# Nanobody variants against a Lysobacter FCP1 homology domain-containing protein

Target sequence: MRIAFDIDGTLTPLGRGQFRSSSLPLPMRLVFREPLREGAVALMRELQADGHEVWIYTSSLRSKRYLYLWLLCAGIRLGGVVNATAHANALRGRPVGPSKYPPAFGIDLLVDDCAGVEAEGDRHGFRVVTVDPGDRYWASKVKAACRK

Starting nanobody (VHH): EVQLVESGGGVVQPGGSLRLSCAASGFTLSDYYMYWYRQAAGIERELIAYIKLFGHTSYVDSVKGRFTISRDNSENTMYLQMNSLRAEDTGLYYCARDPYPGPGGYSPYEENHHWGQGTLVTVSS

The two are predicted to dock like this:
């Protein structure tokens, strides 16, 4: 499957103490300052070992180059990235649609922290697994969704 | 000048409701991720809920289903509707704005640069 992860509130905390996370070691932290959620790298490696592609789908303006290099420094080779610009380009000329649209990028499952995105998936015909920032079993939830 | 002013706090019995307001000035509220935090006496400030650019919301488990974030863009104001209040909800409630992540991400040391003064919520029988 092609599995895409949201960033803010899913893989990186939106505020101090939202969930446990780890920063990259120096000197990488001087450029890639954002921490990754505890268990995220292990989960992504496990999904890739099971033959899945790991992607990023973010509503933010983070560049594709930044996202590829940040995750590479964390030990993850991404299969692809969708940022706000890529999303807008893919939906160009369409009526006002959902905040994310995984089918336009061949994404089979979206991992997101917001239940509203899952509701959009129900309306627009795409799969979302919602992982709350406080859910310490979030990695198991994602793995279970990948078996369906 | 960026300012956030919380209001609507007060004393309420368990099971009661309150609506907090966060009036923003100096920026357009809907262009930023906006947050509610709370701080009980002797405890570190904790994130309890947030609203993203497209209006999507998320909540910590302890408030999920009881608290609702909303915003009124015409008033440049964010709200927190708090229902089914419990004694453990007592504390000082803050709204906050975080820098919107740009092409190179953001630094965790530059998080939530703008805070309100807080509004006190007391839940007691």
């Amino acid at each position: 499957m092609r599995i895409a992860f949201d960033i803010d509130g899913t893989l990186t905390p939106l505020g101090r103490g939202q969930f446990r996370s780890s920063s990259l070691p120096l000197p990488m932290r001087l450029v890639f300052r954002e921490p990754l959620r505890e268990g995220a790298v292990a989960l992504m490696r496990e999904l890739q070992a099971d033959g899945h592609e790991v992607w990023i789908y973010t509503s933010s303006l983070r560049s594709k180059r930044y996202l590829y290099l940040w995750l590479l420094c964390a030990g993850i080779r991404l299969g692809g990235v969708v940022n706000a610009t890529a999303h807008a380009n893919a939906l160009r000329g369409r009526p006002v649609g959902p905040s994310k649209y995984p089918p336009a990028f061949g994404i089979d499952l979206l991992v997101d922290d917001c239940a509203g995105v899952e509701a959009e998936g129900d309306r627009h015909g795409f799969r979302v697994v919602t992982v709350d920032p406080g859910d310490r079993y979030w990695a198991s939830k994602v793995k279970a969704a990948c078996r369906k | 000048e960026v300012q956030l002013v919380e209001s609507g706090g007060g004393v309420v019995q368990p099971g009661g409701s309150l609506r907090l307001s966060c009036a923003a000035s100096g920026f357009t509220l809907s262009d930023y991720y906006m947050y509610w935090y709370r701080q009980a006496a002797g405890i570190e400030r904790e994130l309890i809920a947030y609203i993203k650019l497209f209006g999507h919301t998320s909540y910590v488990d302890s408030v999920k289903g009881r608290f609702t974030i909303s915003r009124d863009n015409s008033e440049n104001t964010m709200y927190l509707q708090m229902n089914s209040l419990r004694a453990e909800d007592t504390g000082l409630y803050y709204c906050a704005r975080d820098p919107y992540p740009g092409p190179g991400g953001y630094s965790p040391y530059e998080e939530n640069h703008h805070w309100g003064q807080g509004t006190l919520v007391t839940v007691s029988s």

The site on this Lysobacter FCP1 homology domain-containing protein consisted mostly of loops. On the target, it included an acidic cluster (Asp6, Asp8 and Asp113), the stretch from Leu14 to Gln18, and another from Ser59 to Ser63. The nanobody met it with all three CDRs and some framework. Numbering is sequential along each chain, not by an antibody scheme.

All structures and binding outcomes here were computed, and none was measured. Each design made one substitution in the best design so far, beginning with the starting nanobody.

## CDR3 and the loop around target Leu14

The first design carried p.Tyr106Phe in CDR3, where the tyrosine only grazed the target, including Asp8, Glu34 and Arg62. The prediction for p.Tyr106Phe: a far worse binder. The nanobody could no longer be placed reliably. Since only a hydroxyl was removed, that group may have supported the loop's shape or suited its polar surroundings, though the light contacts did not explain so large a loss.

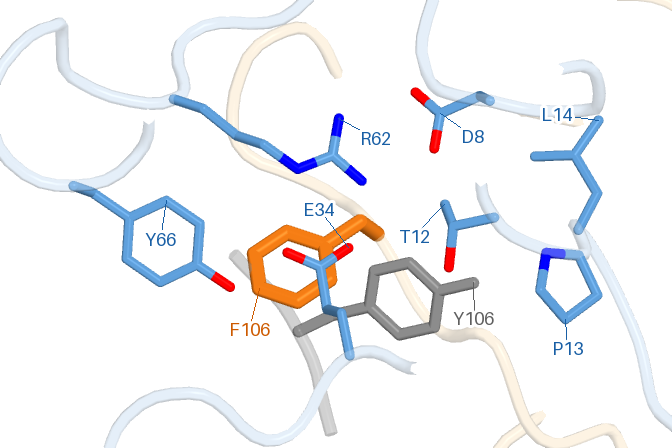
The site of p.Tyr106Phe, with the old side chain gray, the new one orange, and target residues including Asp8, Leu14, Glu34 and Arg62 blue. Throughout, dashed lines are the polar contacts of just the one model drawn; the description keeps to bonds found in a majority of the models.

Next, p.His113Arg replaced a histidine near the end of CDR3 that had no consistent contact with the target. It raised predicted affinity and was carried forward. The arginine hydrogen-bonded to the backbone of target Leu14, probably because its longer side chain could span the gap. Elsewhere, binder Glu110 gained a salt bridge with target Arg16, while binder Tyr33 lost its hydrogen bond to target Asp8.

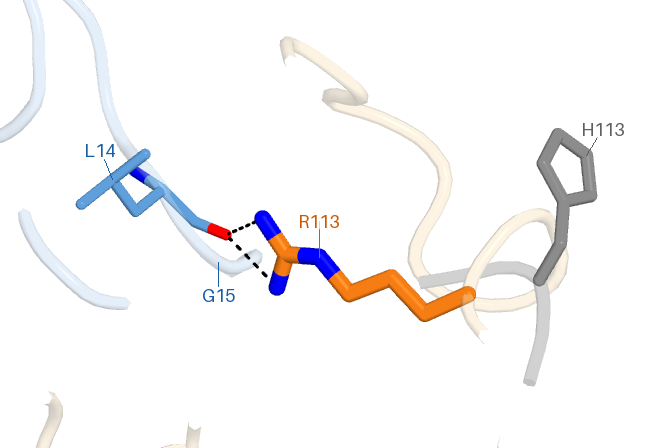
The p.His113Arg substitution beside target Leu14 and Gly15.

## The acidic cluster and neighbouring Leu14

In CDR1, p.Tyr33Val replaced a ring that rested against target Asp8. Carrying it, the modelled complex appeared far less stable than the best design so far. No dependable binding pose emerged, perhaps because valine was too short to fill the space the ring had occupied.

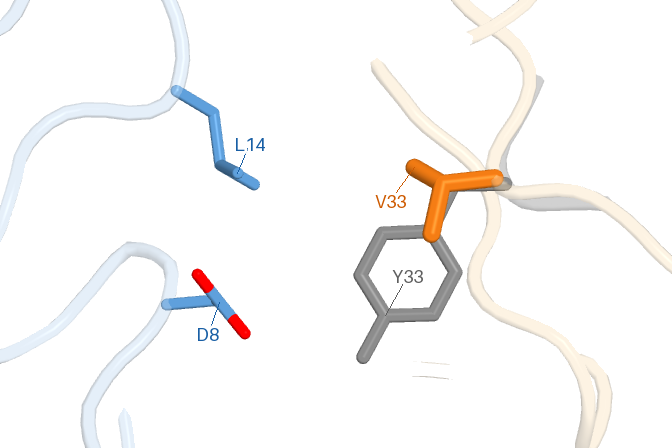
A view of p.Tyr33Val with target Asp8 and Leu14.

The CDR2 substitution p.Lys52Arg changed a lysine that formed salt bridges with target Asp6 and Asp113, hydrogen-bonded to the Asp8 backbone and lay against Cys114. The computed result: a much worse binder. The complex had no well-defined arrangement. Charge was preserved, so the likely problem was fit, with a broad, flat guanidinium group in a spot suited to lysine's compact amine.

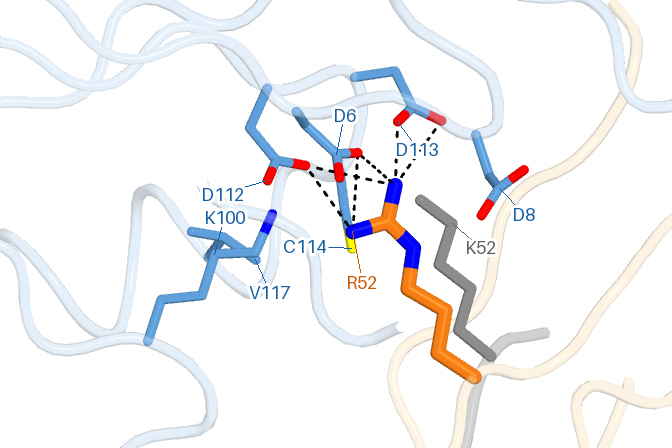
The p.Lys52Arg site among target Asp6, Asp8, Asp113 and Cys114.

In CDR3, p.Arg113Leu exchanged the arginine that bonded to the backbone of target Leu14. This lowered predicted affinity. Leucine made no lasting contact, the nanobody shifted, and binder Glu110 lost its contacts with target Gly15 and the Arg16 backbone. A side chain with no hydrogen-bond donor presumably could not hold this edge in place.

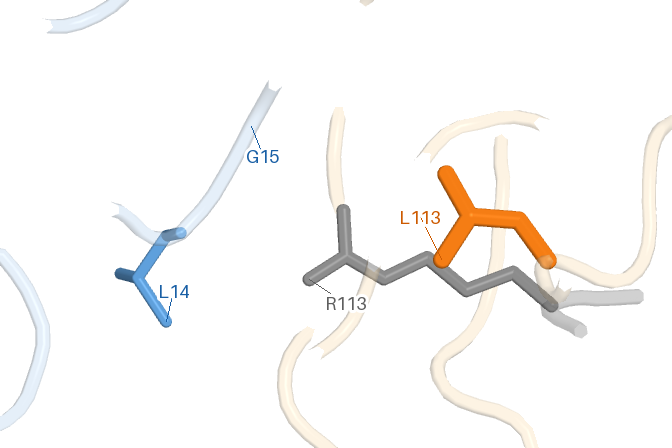
Target Leu14 and Gly15 shown with p.Arg113Leu.

With p.Tyr50Ile, the change fell on a CDR2 tyrosine that leaned on target Leu14 and hydrogen-bonded to target Gln18 and Asp113. The predicted complex looked much less stable than the best design so far. It yielded no trustworthy pose. Isoleucine remained hydrophobic but lacked the ring's reach and its hydroxyl, either of which may have mattered.

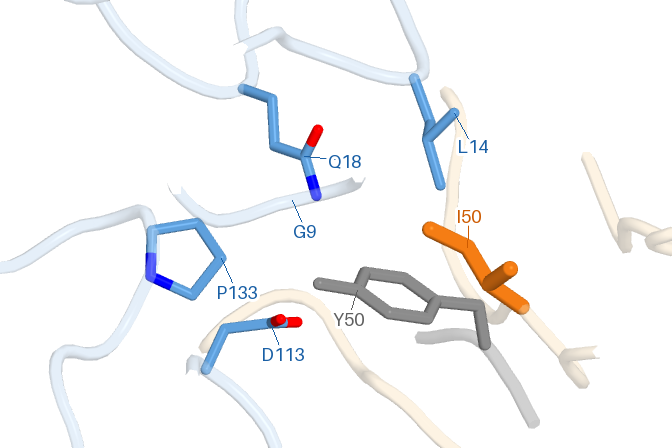
The p.Tyr50Ile substitution near target Leu14, Gln18 and Asp113.

Another design, p.Arg113Lys, put a different cation in place of the arginine bonded to the target's Leu14 backbone. The modelled outcome: a far worse binder. Lysine only brushed that leucine, and binder Glu110 came away from target Gly15, although framework Glu44 gained a salt bridge with target Arg16. Positive charge alone seemed insufficient, pointing to arginine's reach and hydrogen-bonding geometry.

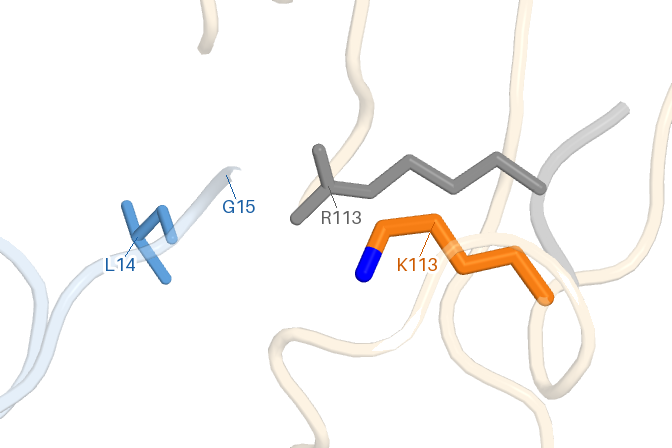
A close-up of p.Arg113Lys with target Leu14 and Gly15.

Then p.Tyr50Lys introduced a positive charge where tyrosine had contacted target Leu14, Gln18 and Asp113. It sharply lowered expected affinity. No binding mode could be assigned with confidence. Even with an aspartate nearby, a flexible amine apparently could not stand in for a rigid ring that both packed and hydrogen-bonded.

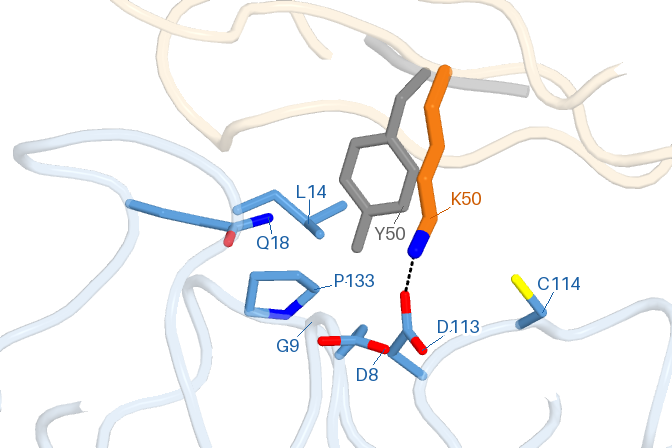
The p.Tyr50Lys site with target Asp8, Leu14, Gln18 and Asp113.

## Around the target's Ser59 to Ser63 loop

In CDR3, p.Gly104Glu added an acidic side chain where glycine had skimmed target Asp8, Ser60 and Arg62. Carrying it, the modelled complex appeared about as stable as the best design so far, and glycine was retained. The glutamate made only slight contact with target Leu61, suggesting that the position had room but offered this side chain no useful partner.

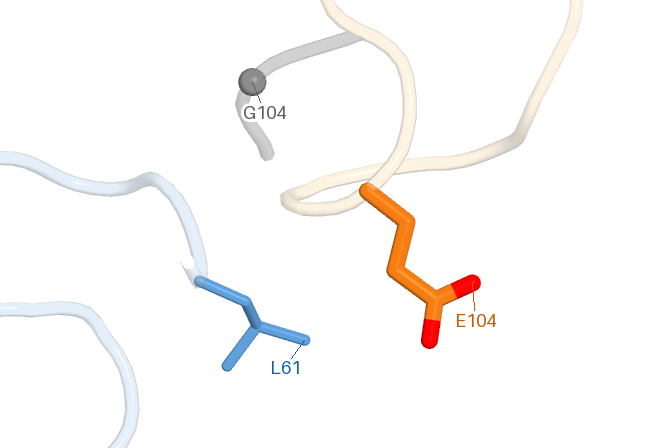
The p.Gly104Glu substitution beside target Leu61.

Back in CDR1, p.Tyr33Arg replaced the ring lying against target Asp8 with a basic side chain. The prediction: a much worse binder. As with valine, no reliable pose was found. Opposite charges might have been expected to pair, but the position seemed to depend more on tyrosine's particular shape and chemistry.

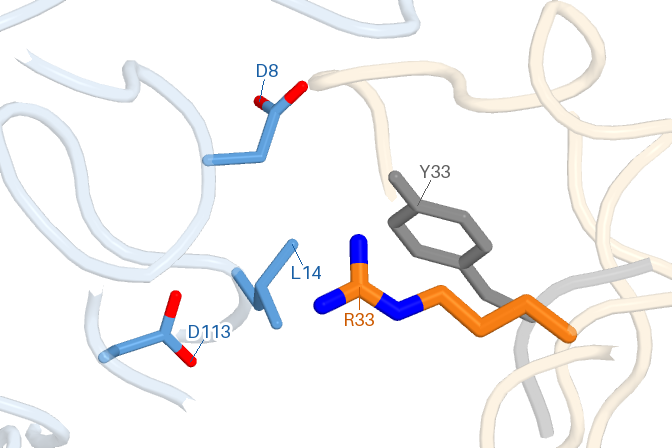
A view of p.Tyr33Arg with target Asp8, Leu14 and Asp113.

The CDR2 substitution p.His56Asn changed a histidine that hydrogen-bonded to target Ser99 and Glu120 and sat against Cys114, Gly116 and Val117. It increased computed affinity and joined p.His113Arg in the best design so far. Asparagine hydrogen-bonded to target Ser59 while touching Ser99, Cys114 and Val117. The pose shifted, restoring the bond from binder Tyr33 to target Asp8 and bringing binder Phe54 against target Ser59. The smaller polar side chain may have let its neighbours seat better.

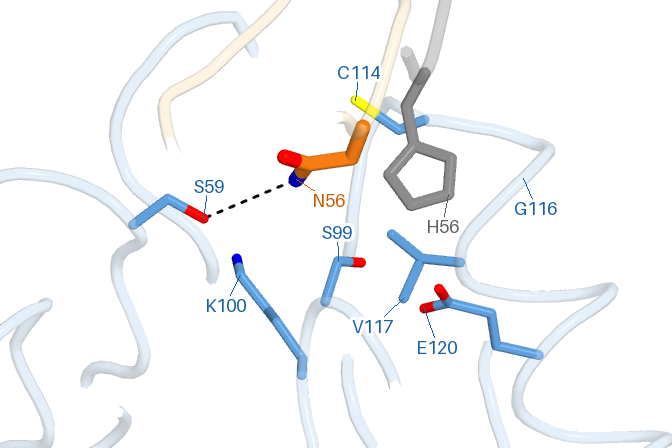
The p.His56Asn site among target Ser59, Ser99, Cys114, Val117 and Glu120.

Next came p.Pro108Leu, at a CDR3 proline resting on target Glu34. With it, the predicted complex seemed roughly as stable as the best design so far, so it was not kept. Leucine found no regular partner on the target, which suggested that the proline's contact and rigidity contributed little.

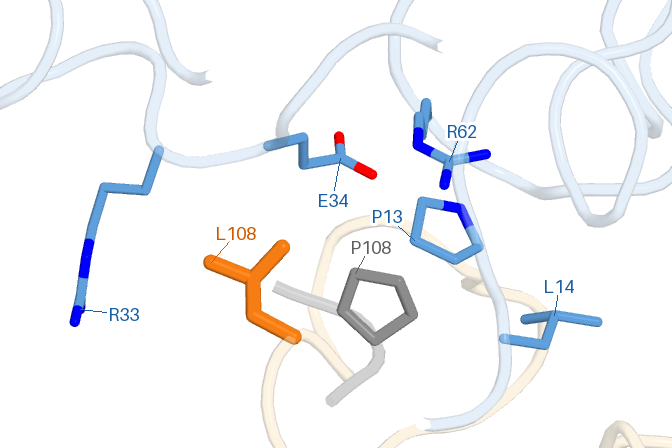
Target Leu14, Arg33, Glu34 and Arg62 around p.Pro108Leu.

At another CDR3 proline, p.Pro101Ile replaced a residue in glancing contact with target Leu61. The computed verdict: a worse binder. Isoleucine packed against target Arg62, and binder Pro103 gained hydrogen bonds to target Ser63, while binder Pro108 left target Glu34. These contacts did not readily explain the decline; proline may have helped hold the loop's shape.

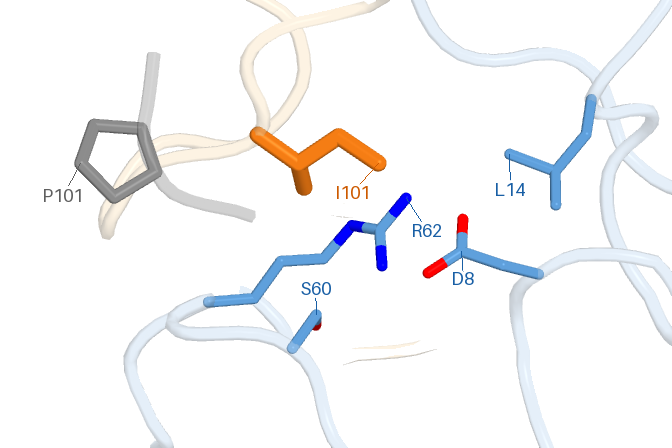
The p.Pro101Ile substitution with target Asp8, Leu14, Ser60 and Arg62.

With p.Pro108His, a polar aromatic ring replaced the proline that touched target Glu34. This raised predicted affinity and was carried forward too. Histidine settled against target Ser60 and Arg62, binder Pro103 formed a backbone hydrogen bond with target Ser63, and framework Leu47 reached target Gly15. Since leucine had made no real difference, the gain probably came from histidine's fit to this polar loop rather than from removing proline.

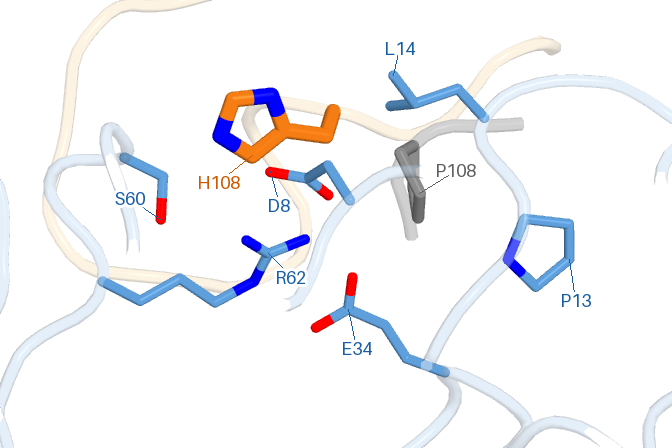
A close-up of p.Pro108His with target Glu34, Ser60 and Arg62.

## Contacts with target Leu14 and Asp8

On this updated background, p.Arg113Leu again replaced the arginine bonded to the backbone of target Leu14. The modelled complex appeared far less stable than the best design so far. Leucine again lacked a steady contact, binder Tyr33 lost its hold on target Ser60, and framework Glu44 lost its salt bridge with target Arg16. New hydrogen bonds from binder Asn56 and His108 apparently did not compensate.

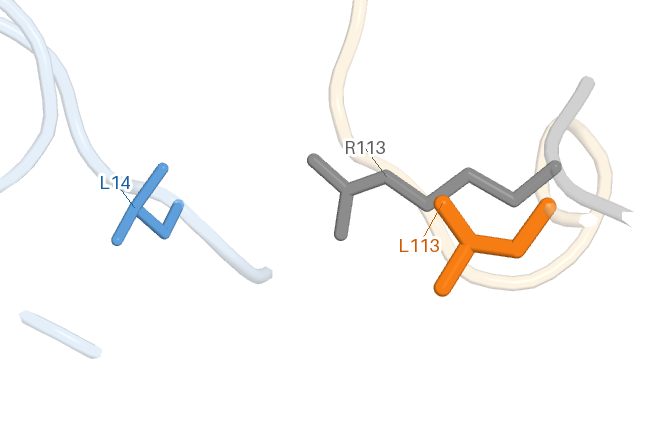
The p.Arg113Leu substitution beside target Leu14.

In CDR1, p.Tyr33Ile changed a tyrosine that by now touched target Asp8, Leu14 and Ser60, hydrogen-bonding to Asp8 and the Ser60 backbone. The prediction for p.Tyr33Ile: a far worse binder. Isoleucine kept only the packing against target Asp8. A branched aliphatic side chain presumably could not bridge these loops as the ring and hydroxyl had.

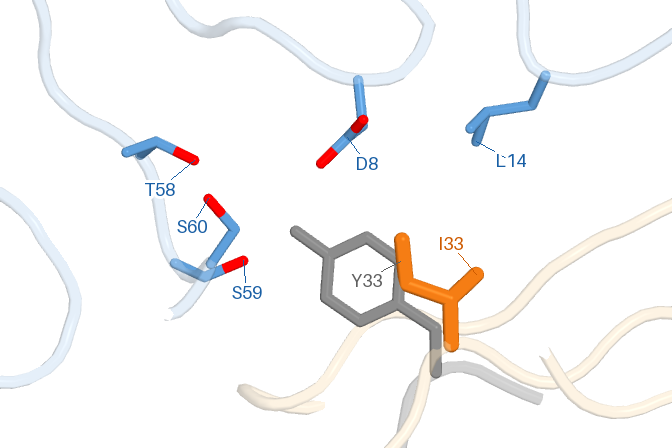
The p.Tyr33Ile site with target Asp8, Leu14, Thr58, Ser59 and Ser60.

The substitution p.Arg113Met set a long, neutral side chain where arginine bonded to the target's Leu14 backbone. It greatly reduced expected affinity. Methionine scarcely met that leucine, and the salt bridge between binder Glu44 and target Arg16 disappeared. Length and flexibility without a hydrogen-bond donor seemed inadequate.

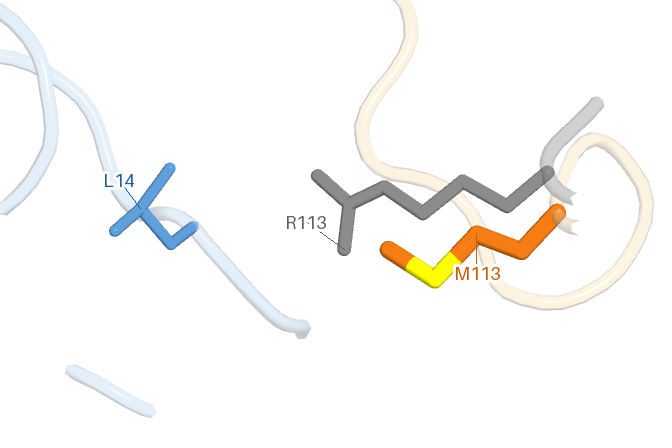
A view of p.Arg113Met with target Leu14.

With p.Arg113Trp, a bulky aromatic replaced the same arginine at the backbone of target Leu14. Carrying it, the computed complex looked much less stable than the best design so far. Tryptophan only grazed the leucine, and binder His108 and Glu110 lost contact with target Arg62 and Gly15, respectively. Its rigid indole probably could not present a donor where arginine had.

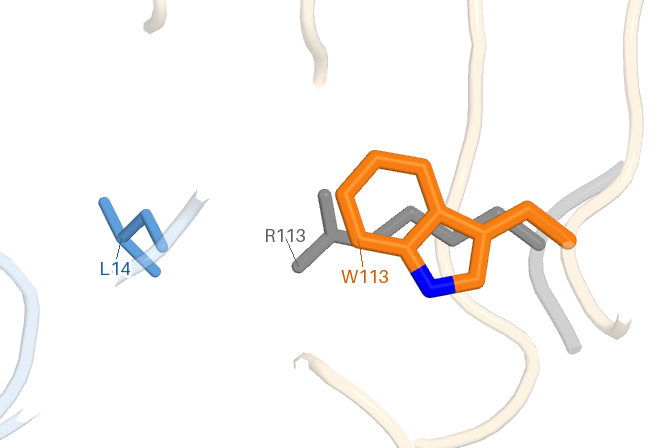
Target Leu14 shown with p.Arg113Trp.

## The interface as a whole

The best design overall combined p.His56Asn, p.Pro108His and p.His113Arg. It was predicted to bind far better than the starting nanobody, with a confidently modelled interface.

Its sequence: EVQLVESGGGVVQPGGSLRLSCAASGFTLSDYYMYWYRQAAGIERELIAYIKLFGNTSYVDSVKGRFTISRDNSENTMYLQMNSLRAEDTGLYYCARDPYPGPGGYSHYEENRHWGQGTLVTVSS

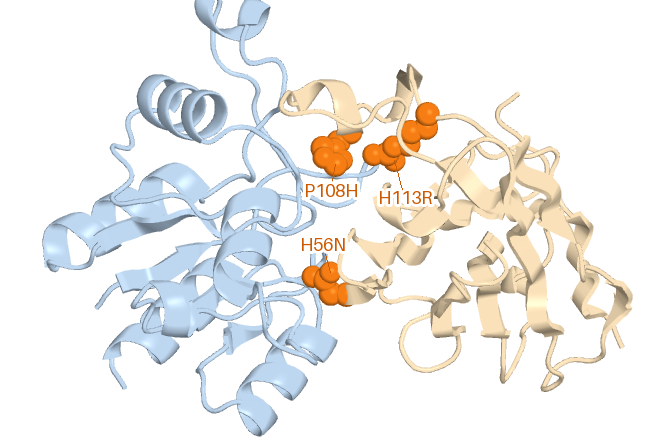
The whole final complex, with the target pale blue, the binder pale orange and the side chains that differ from the start as orange spheres.

The predictions favored a binder with Lys52 in the target's acidic cluster, flanked by Tyr33 and Tyr50, whose rings packed while their side chains also hydrogen-bonded. Around that core, they favored a small polar asparagine at binder position 56, histidine at 108 against target Ser60 and Arg62, and arginine at binder position 113 reaching the backbone of target Leu14. They also favored keeping binder Tyr106 and Pro101, despite their light contacts, whereas glutamate at 104 and leucine at 108 were merely tolerated.

The changes to avoid, by these predictions, were aliphatic or basic replacements for binder Tyr33 and Tyr50, and hydrophobic replacements for binder Arg113. Even the seemingly conservative p.Lys52Arg, p.Arg113Lys and p.Tyr106Phe carried large predicted penalties, suggesting that this site needed well-placed polar groups as much as the appropriate charge or size.